Scientist: Which surface of the target, acyl carrier protein, does this antibody Fv cover?

The target sequence is MDERFLKVTAIISEQLDVDIEKITLETSLIDDLEADSLDVVELIMAFEDEFGTKIDETALENIQTVDDIINAIS

The starting design is VH: QVQLVQSGAEVKKPGASVKVSCKASGYNFLSHAIHWVRQAPGQGLEWMGRIFPVIGDAKYAPRLQDRVTMTRDTSTSTVYMELSSLRSEDTAVYYCARRNKNDRIYWGQGTTVTVSS VL: DVVMTQSPLSLPVTLGQPASISCKSSQSLLSRYGITNVNWFQQRPGQSPRRLIYWNSNRVSGVPDRFSGSGSGTDFTLKISRVEAEDVGVYYCMQYLHLPFTFGQGTRLEIK

In silico complex, binder last:
């Protein structure tokens, strides 16, 4: 199990209060986890802080799934 | 229902170590970070760090980084906070806490650690 | 570390009167996304802290509407419109934008 995936899913499960076992690479933040735009913003902030990076605007526009997040922070 | 139950009060001498446990129930232990916050008598709150149980990854407040270690045991759904090289100023109530987004925070009952010579 | 400075540290208030607690941060807490990561906590005597406000101005479910948070940048305020006896306790601001998360030193609210 990829360490980045585990950290990303831990942050998502905590902030959206969802069962971590229900999260996969294909999970959509909005469609599957019902995150609203403010939820997504707070999640992005948490990822940037955890991984010490800034996600650029192009990547932000393309983020829909967990896999998109993993790619954006890589 | 979410519950965090901590180990009992401890009395320690300066230079010793203390290890406080926090057993979680009522939710998937792997799904939430556990944070540790302490409060010295009559004083404010200090965030000590947090651990992600799913991977055992922890981050610590820089002021405590050299002396604090957080671990977990997934088989018992328990998190541990160990503080070494104890000083009198480490006398405090130690809380474990689990965040719940945009809602209440779940706190353990607190563990009093007294450091006296 | 972001330092959170509260004032006053002791706040005696007459029942039914308003109360205001200030919290100032040593650096801006405005994220590049426009969210302000400030919590306000209440700690009643002998109890664990209770979150009242998240994102600077949003009340946690079940918190009375007499509590409100406001401010921006480095200056934040918790207001209680009409203090009740049950409001006695210590109030803390907390920033959760930058690690380590940090609390103000607390404001003790008492009924005079």
């Amino acid at each position: 199990m990829d360490e980045r995936f585990l950290k990303v899913t831990a942050i998502i499960s905590e902030q959206l209060d969802v069962d971590i076992e229900k999260i996969t690479l294909e999970t959509s933040l909005i469609d599957d986890l019902e995150a609203d735009s403010l939820d997504v913003v707070e999640l992005i902030m948490a990822f940037e802080d955890e991984f010490g990076t800034k996600i650029d605007e192009t990547a932000l526009e393309n983020i829909q799934t967990v896999d998109d997040i993993i790619n954006a922070i890589s | 229902q979410v519950q965090l139950v901590q180990s009992g009060a401890e009395v320690k001498k300066p230079g010793a170590s203390v290890k406080v446990s926090c057993k979680a129930s009522g939710y998937n232990f792997l799904s939430h970070a556990i944070h540790w916050v302490r409060q010295a008598p009559g004083q404010g709150l200090e965030w000590m760090g947090r651990i992600f149980p799913v991977i055992g990854d922890a981050k610590y407040a820089p002021r405590l980084q050299d002396r604090v270690t957080m671990t977990r045991d997934t088989s018992t759904s328990t998190v541990y906070m160990e503080l070494s090289s104890l000083r009198s100023e480490d006398t405090a109530v130690y809380y474990c806490a689990r965040r719940n987004k945009n809602d209440r925070i779940y706190w353990g009952q607190g563990t009093t650690v007294t450091v006296s010579s | 570390d972001v330092v959170m400075t509260q004032s006053p540290l002791s706040l005696p208030v007459t029942l039914g009167q308003p109360a205001s607690i200030s919290c100032k941060s040593s650096q801006s807490l405005l994220s590049r996304y426009g969210i302000t990561n400030v919590n306000w906590f209440q700690q009643r005597p002998g109890q664990s802290p209770r979150r009242l406000i998240y994102w600077n101005s949003n009340r946690v479910s079940g918190v009375p509407d007499r509590f409100s948070g406001s401010g921006s940048g480095t200056d934040f305020t918790l207001k209680i419109s009409r203090v009740e006896a049950e409001d006695v306790g210590v109030y803390y601001c907390m920033q959760y934008l930058h690690l380590p998360f940090t609390f103000g030193q607390g404001t003790r609210l008492e009924i005079k």

Colleague: It covers a largely helical, acidic face with exposed hydrophobic patches. All structures and outcomes here are computed rather than measured. Binder residues carry H: for the heavy chain or L: for the light, target residues have no prefix, and numbering runs sequentially along each chain.

CDR-H1 lies along Ser13 to Ile20, while CDR-H2 meets Leu6, Lys7, Ala10, Ile11 and Glu50. CDR-H3 brings positive charges to Asp17 and Asp39. The light chain covers the helix bearing Val41, Ile44, Met45 and Glu48. Each variant is compared with its parent sequence, the best design up to that point.

Scientist: Does H:p.His32Asp/H:p.Phe52Tyr/L:p.Ile35Val make the binder stick better?

Colleague: No, predicted binding is far worse. In the parent sequence, H:His32 hydrogen-bonds to Asp17, H:Phe52 rests against Ala10 and Ile11, and L:Ile35 covers Val41 and Met45. The variant cannot be placed reliably, so its contacts are unknown. An aspartate beside Glu14 and Asp17 may be repelled, but no single substitution can be blamed.

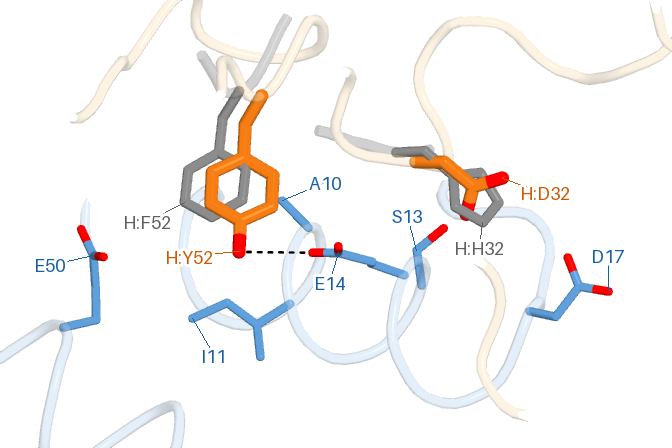
H:p.Phe52Tyr and H:p.His32Asp near Ala10, Ile11, Glu14 and Asp17, with old side chains gray, new ones orange and target residues blue. These views use one predicted model apiece and draw its polar contacts as dashes; some don't hold up in repeat predictions, and the text doesn't count them.

Scientist: If we introduce H:p.Leu30Trp, should we expect improvement?

Colleague: No, expect a decline. H:Leu30 in CDR-H1 only grazes Ile20, and tryptophan merely brushes Ile20 and Glu21. H:Ser31 gains a hydrogen bond to Ser13, but H:Arg98 loses its salt bridge to Asp17. The bulky ring may disturb the fit while burying little.

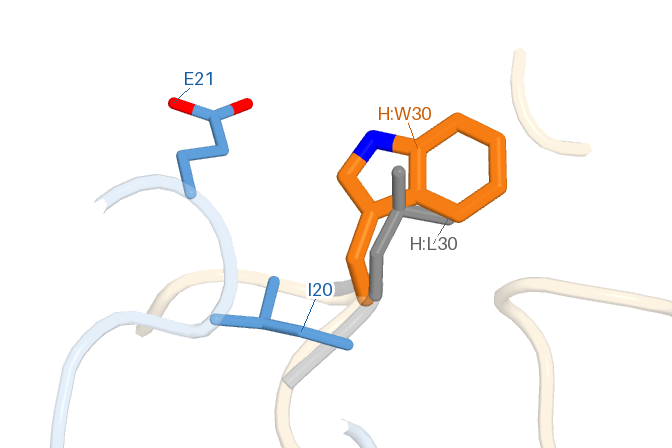
H:p.Leu30Trp beside the target's Ile20 and Glu21.

Scientist: Suppose we introduce H:p.Leu30Ile/H:p.Ser31Gly/L:p.Tyr33Phe. What happens to binding?

Colleague: It is predicted to weaken. H:Ile30 settles against Ile20, but H:Gly31 gives up serine's packing and hydrogen bond with that residue. L:Phe33 keeps the hydrophobic contacts with Val41, Ile44, Met45 and Leu60, yet lacks the hydroxyl that bonds to Glu48. H:His32 also loses its bond to Asp17. Together, these losses plausibly outweigh the new packing.

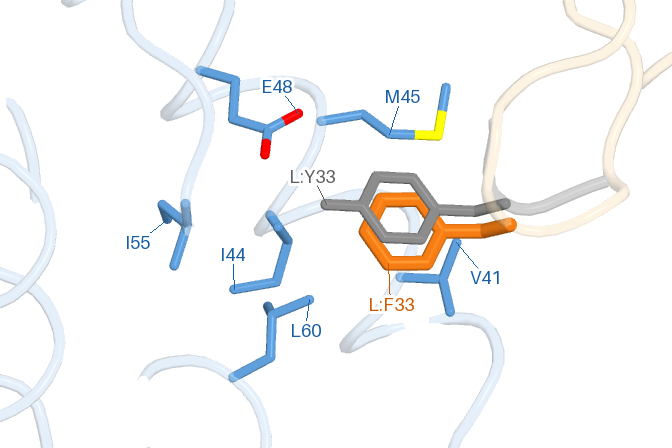
L:p.Tyr33Phe among Val41, Ile44, Met45, Glu48 and Leu60.

Scientist: How does H:p.Ala33Phe affect recognition of the target?

Colleague: Predicted recognition suffers. H:Ala33 in CDR-H1 hardly reaches Glu14, whereas phenylalanine lies against Ile11 and Glu14 and bonds to Glu14 through its backbone. Those look like gains, so the contacts do not explain the decline.

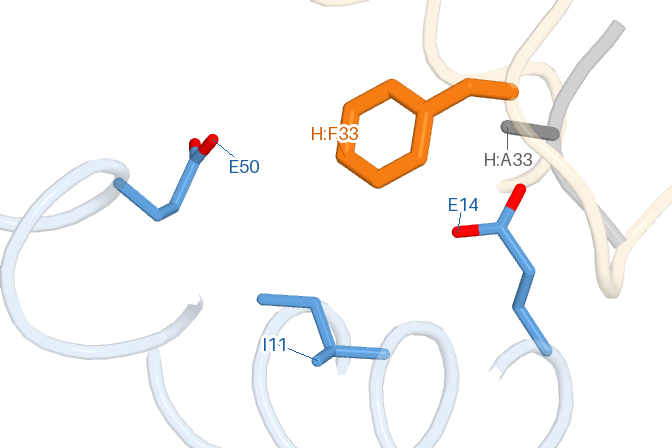
H:p.Ala33Phe with the target's Ile11, Glu14 and Glu50.

Scientist: Evaluate the effect of H:p.Ser31Thr/H:p.Ala33His/L:p.Arg32Leu on affinity.

Colleague: Computed affinity decreases. H:Thr31 touches Ser13 but loses the hydrogen bonds to Ser13, Glu14 and Ile20. L:Leu32 forfeits arginine's salt bridge to Glu48 and its bond to the Ile55 backbone. H:His33 gains a bond to Glu50 and H:Arg50 a bridge to Asp49, while bonds to Asp17 and Asp19 disappear. The eroded polar network is a likely cause, though the substitutions cannot be separated.

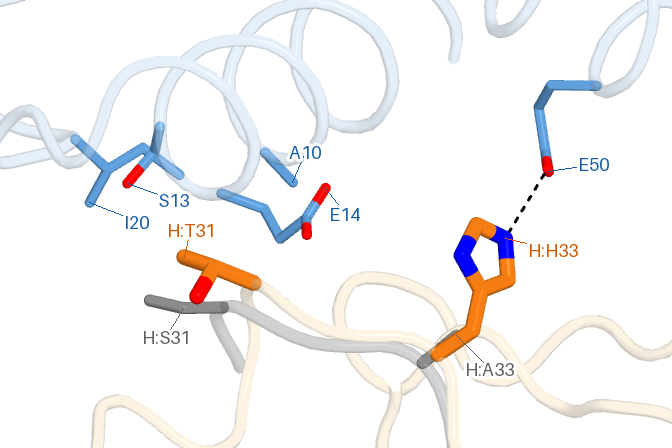
H:p.Ser31Thr and H:p.Ala33His near Ser13, Glu14, Ile20 and Glu50, with the old binder overlaid on the new pose.

Scientist: Does H:p.Ala33Tyr/H:p.Asp57Trp/H:p.Arg99Lys tighten binding?

Colleague: No, modelled binding is much worse. In the parent sequence, H:Asp57 pairs with Lys7, H:Arg99 lies against Glu14 and bonds to Gln15, and H:Ala33 skims Glu14. No dependable structure emerges for the variant, so crowding by the added rings is only a guess.

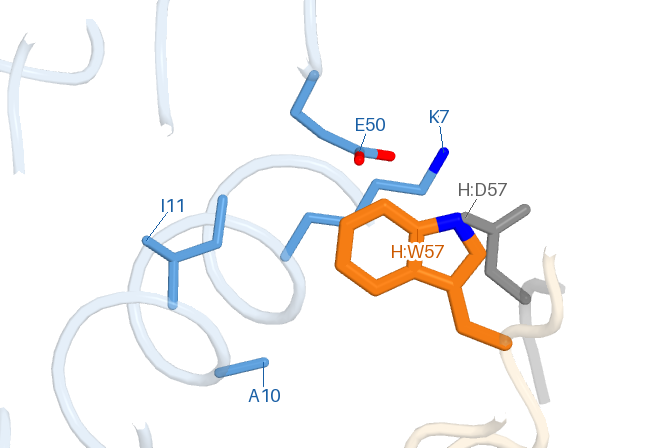
H:p.Asp57Trp near Lys7, Ala10, Ile11 and Glu50.

Scientist: Should we expect H:p.Ile55Val to improve the binder?

Colleague: No, expect no meaningful change. The smaller valine in CDR-H2 keeps isoleucine's contacts with Leu6 and Lys7 and also meets Glu3. Either branched hydrophobic side chain seems adequate, and the starting design remains the parent sequence.

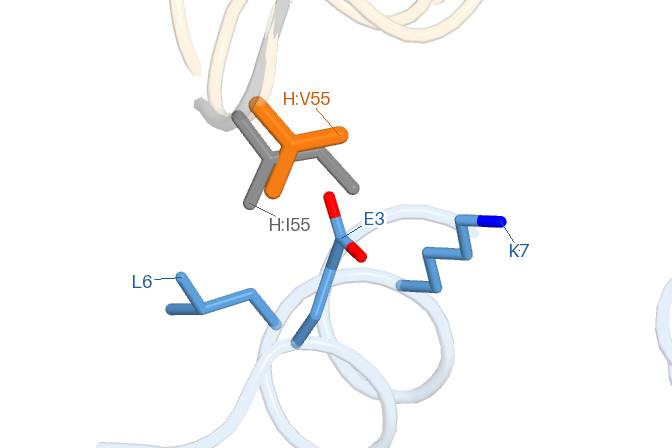
H:p.Ile55Val beside Glu3, Leu6 and Lys7.

Scientist: Suppose H:p.Asn100Ser goes in. What happens to binding?

Colleague: It is predicted to improve, and this variant becomes the parent sequence. H:Asn100 in CDR-H3 has only glancing contact with Asp17, while serine hydrogen-bonds to it. The short hydroxyl side chain probably fits that carboxylate better. The gain comes despite L:Trp55 losing its hydrogen bond to Glu42.

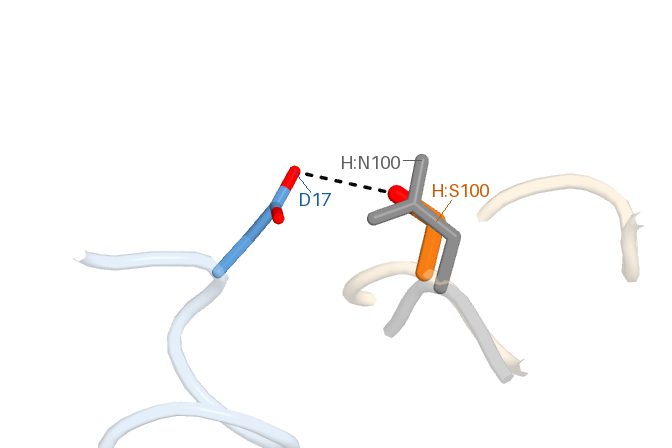
H:p.Asn100Ser beside the target's Asp17.

Scientist: On this parent sequence, what does H:p.Ala33Phe do to recognition?

Colleague: Recognition suffers again in the prediction. The ring replaces alanine's faint contact with packing against Ile11 and Glu14, its backbone bonds to Glu14, and H:Phe52 now reaches Lys7. The contacts show no clear penalty, although both phenylalanines meet Ile11 and might compete for room.

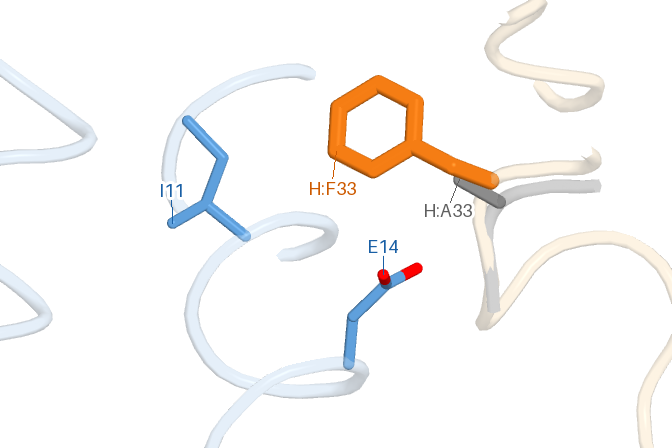
H:p.Ala33Phe beside Ile11 and Glu14.

Scientist: Assess the effect of H:p.Ala33Phe/H:p.Lys101Arg/H:p.Asn102Asp on affinity.

Colleague: Predicted affinity falls. H:Phe33 sits as before. In CDR-H3, H:Arg101 keeps lysine's salt bridge to Asp39, trades contact with Gln15 for Asp17, and bonds to the Glu34 backbone. H:Asp102 loses asparagine's light contact with Asp39 and Glu42, perhaps through charge repulsion, and H:Ser31 no longer packs against Ile20. Each substitution's share is unclear.

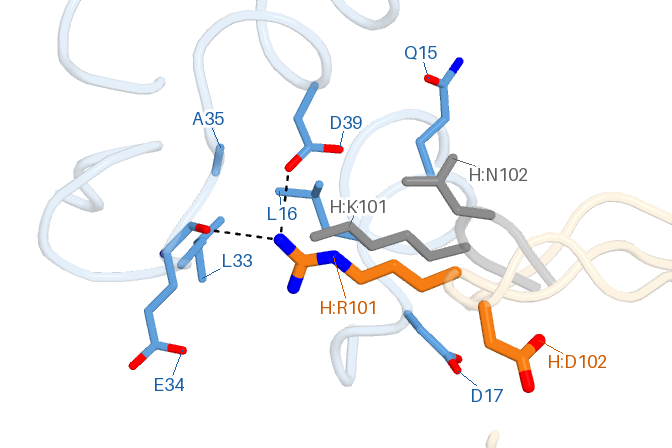
H:p.Lys101Arg and H:p.Asn102Asp near Leu16, Asp17, Glu34 and Asp39.

Scientist: Does H:p.Ala33Phe/H:p.Lys101Arg/L:p.Asn37Leu make it stick better?

Colleague: No, binding is computed to be worse. H:Phe33 again meets Ile11 and Glu14, and H:Arg101 bonds to the backbones of Leu33 and Glu34. L:Leu37 in CDR-L1 presses against Met45, which asparagine scarcely reaches. These apparently favorable contacts leave the result unexplained.

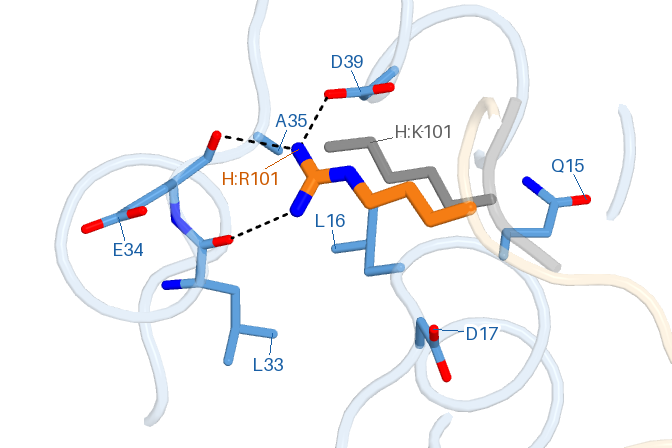
H:p.Lys101Arg near Leu16, Leu33, Glu34 and Asp39.

Scientist: If we introduce H:p.Lys101Arg alone, should we expect improvement?

Colleague: No, expect about the same binding. Arginine retains Leu16 and Asp39, leaves Gln15 and adds the bond to the Glu34 backbone. Elsewhere, hydrogen bonds to Glu14 and Asp39 appear, while H:Asp57 loses its bridge to Lys7. Either positive side chain seems to serve, and the parent sequence keeps lysine.

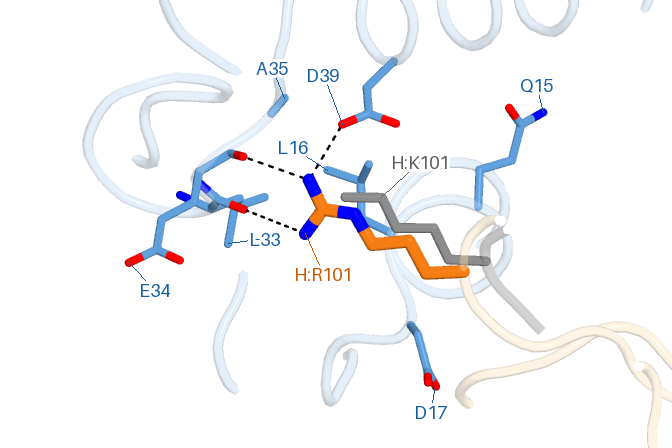
H:p.Lys101Arg with Gln15, Leu16, Glu34 and Asp39.

Scientist: Suppose we introduce H:p.Ala33Phe/H:p.Phe52Met/H:p.Lys101Arg. What happens to binding?

Colleague: It is predicted to improve greatly, and all three substitutions join the parent sequence. H:Phe33 now covers Ala10 as well as Ile11 and Glu14. H:Met52 lies against Lys7 and Glu50, leaving the Ala10 and Ile11 patch that H:Phe52 occupies. H:Arg101 holds Asp39 and bonds to the Leu33 and Glu34 backbones, and H:His32 gains a bond to Glu14.

Every variant pairing H:Phe33 with H:Phe52 fares worse, so my inference is that flexible methionine makes room for the new ring. Methionine is never tried alone, however, so the credit belongs to the combination.

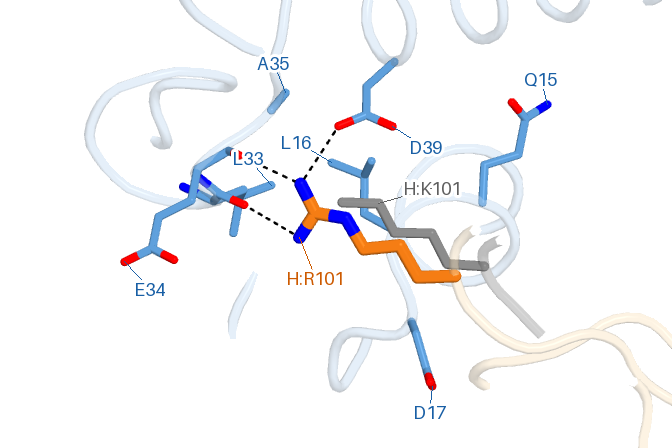
H:p.Lys101Arg alongside Leu16, Leu33, Glu34 and Asp39.

Scientist: How does H:p.Arg98Tyr affect recognition?

Colleague: Modelled recognition suffers. H:Arg98 in CDR-H3 forms a salt bridge with Asp17, which neutral tyrosine only brushes. H:Arg99 also loses its packing against Glu14. A new bond from H:Asn28 to Glu21 apparently cannot replace the charge pair.

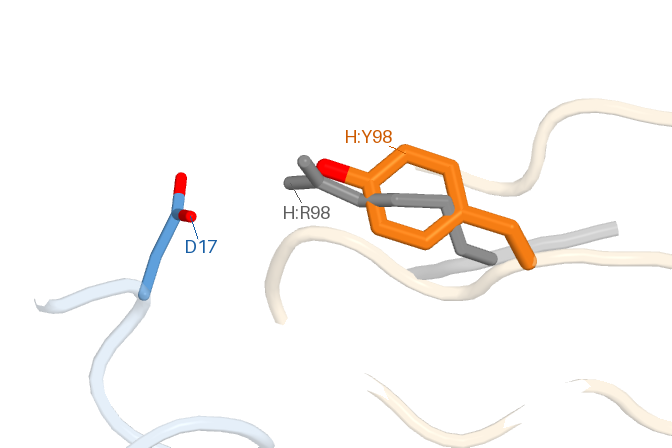
H:p.Arg98Tyr beside the target's Asp17.

Scientist: Evaluate H:p.Ser31Arg/L:p.Arg32His/L:p.Ile35Phe for its effect on affinity.

Colleague: Predicted affinity drops sharply. In the parent sequence, H:Ser31 nestles against Ser13, Glu14 and Ile20, L:Arg32 pairs with Glu48, and L:Ile35 touches Val41. The variant's placement is too uncertain to read. Added bulk at close contacts and a weakened charge pair are both possible causes.

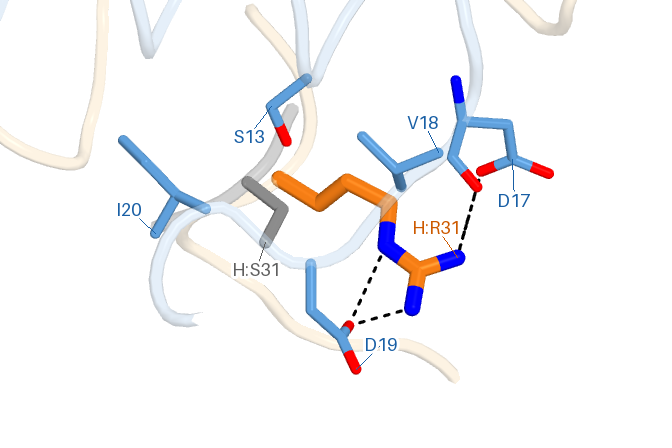
H:p.Ser31Arg near Ser13, Asp17, Asp19 and Ile20.

Scientist: Does H:p.Leu30Ile alone make the binder hold on better?

Colleague: No, predicted binding stays roughly where it is. Isoleucine rests against Ile20, which leucine only grazes, and L:Ile35 gains contact with Glu42. The extra packing seems to add little, and the substitution is not kept.

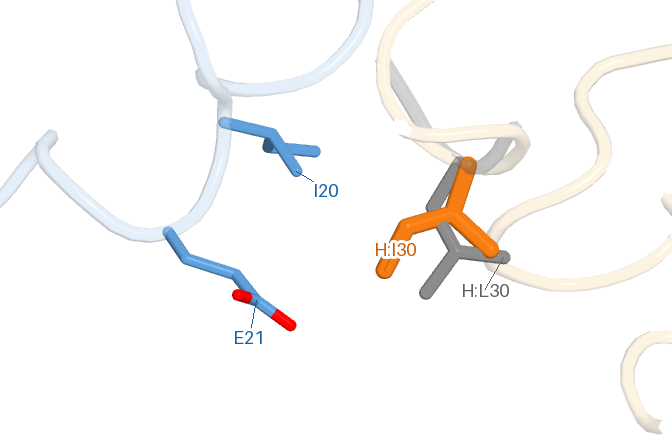
H:p.Leu30Ile beside Ile20 and Glu21.

Scientist: Which design is best overall?

Colleague: The one carrying H:p.Ala33Phe/H:p.Phe52Met/H:p.Asn100Ser/H:p.Lys101Arg, with the light chain unchanged. It is predicted to bind far better than the starting design, and its interface is modelled with confidence.

Its sequence is VH: QVQLVQSGAEVKKPGASVKVSCKASGYNFLSHFIHWVRQAPGQGLEWMGRIMPVIGDAKYAPRLQDRVTMTRDTSTSTVYMELSSLRSEDTAVYYCARRSRNDRIYWGQGTTVTVSS VL: DVVMTQSPLSLPVTLGQPASISCKSSQSLLSRYGITNVNWFQQRPGQSPRRLIYWNSNRVSGVPDRFSGSGSGTDFTLKISRVEAEDVGVYYCMQYLHLPFTFGQGTRLEIK

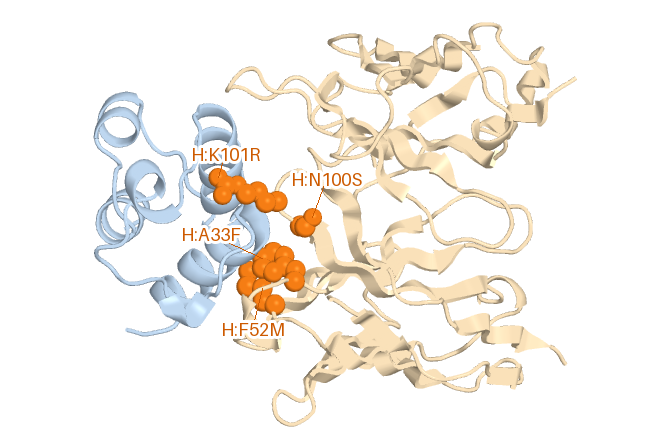
The whole final complex, with the target pale blue, the binder pale orange and side chains that differ from the start as orange spheres.

Scientist: What does this target want from a binder?

Colleague: The predictions favor positive side chains facing its carboxylates: H:Arg98 at Asp17, H:Arg99 at Glu42, H:Arg101 at Asp39, H:Arg50 and H:Lys59 at Glu50, and L:Arg32 at Glu48. Only at H:Arg98 is the charge removed in isolation.

They also favor small polar residues near the Asp17 loop, namely H:Ser31 and H:Ser100, with H:His32 hydrogen-bonding alongside. The bond from H:Ser100 is not evident in the final complex, so its role there is less certain.

On the hydrophobic patches, the favored arrangement puts H:Phe33 over Ala10 and Ile11, accompanied by flexible H:Met52. L:Tyr33 covers Val41, Ile44, Met45 and Leu60 while its hydroxyl reaches Glu48.

They disfavor phenylalanine at both H:33 and H:52, and tryptophan at H:30. More tentatively, since the evidence comes from combined substitutions, avoid replacing H:Ser31 or adding aspartates beside the target's acids. Extra contacts alone do not ensure better predicted binding, and a substitution that loses by itself can belong to a winning combination when a neighbor changes too.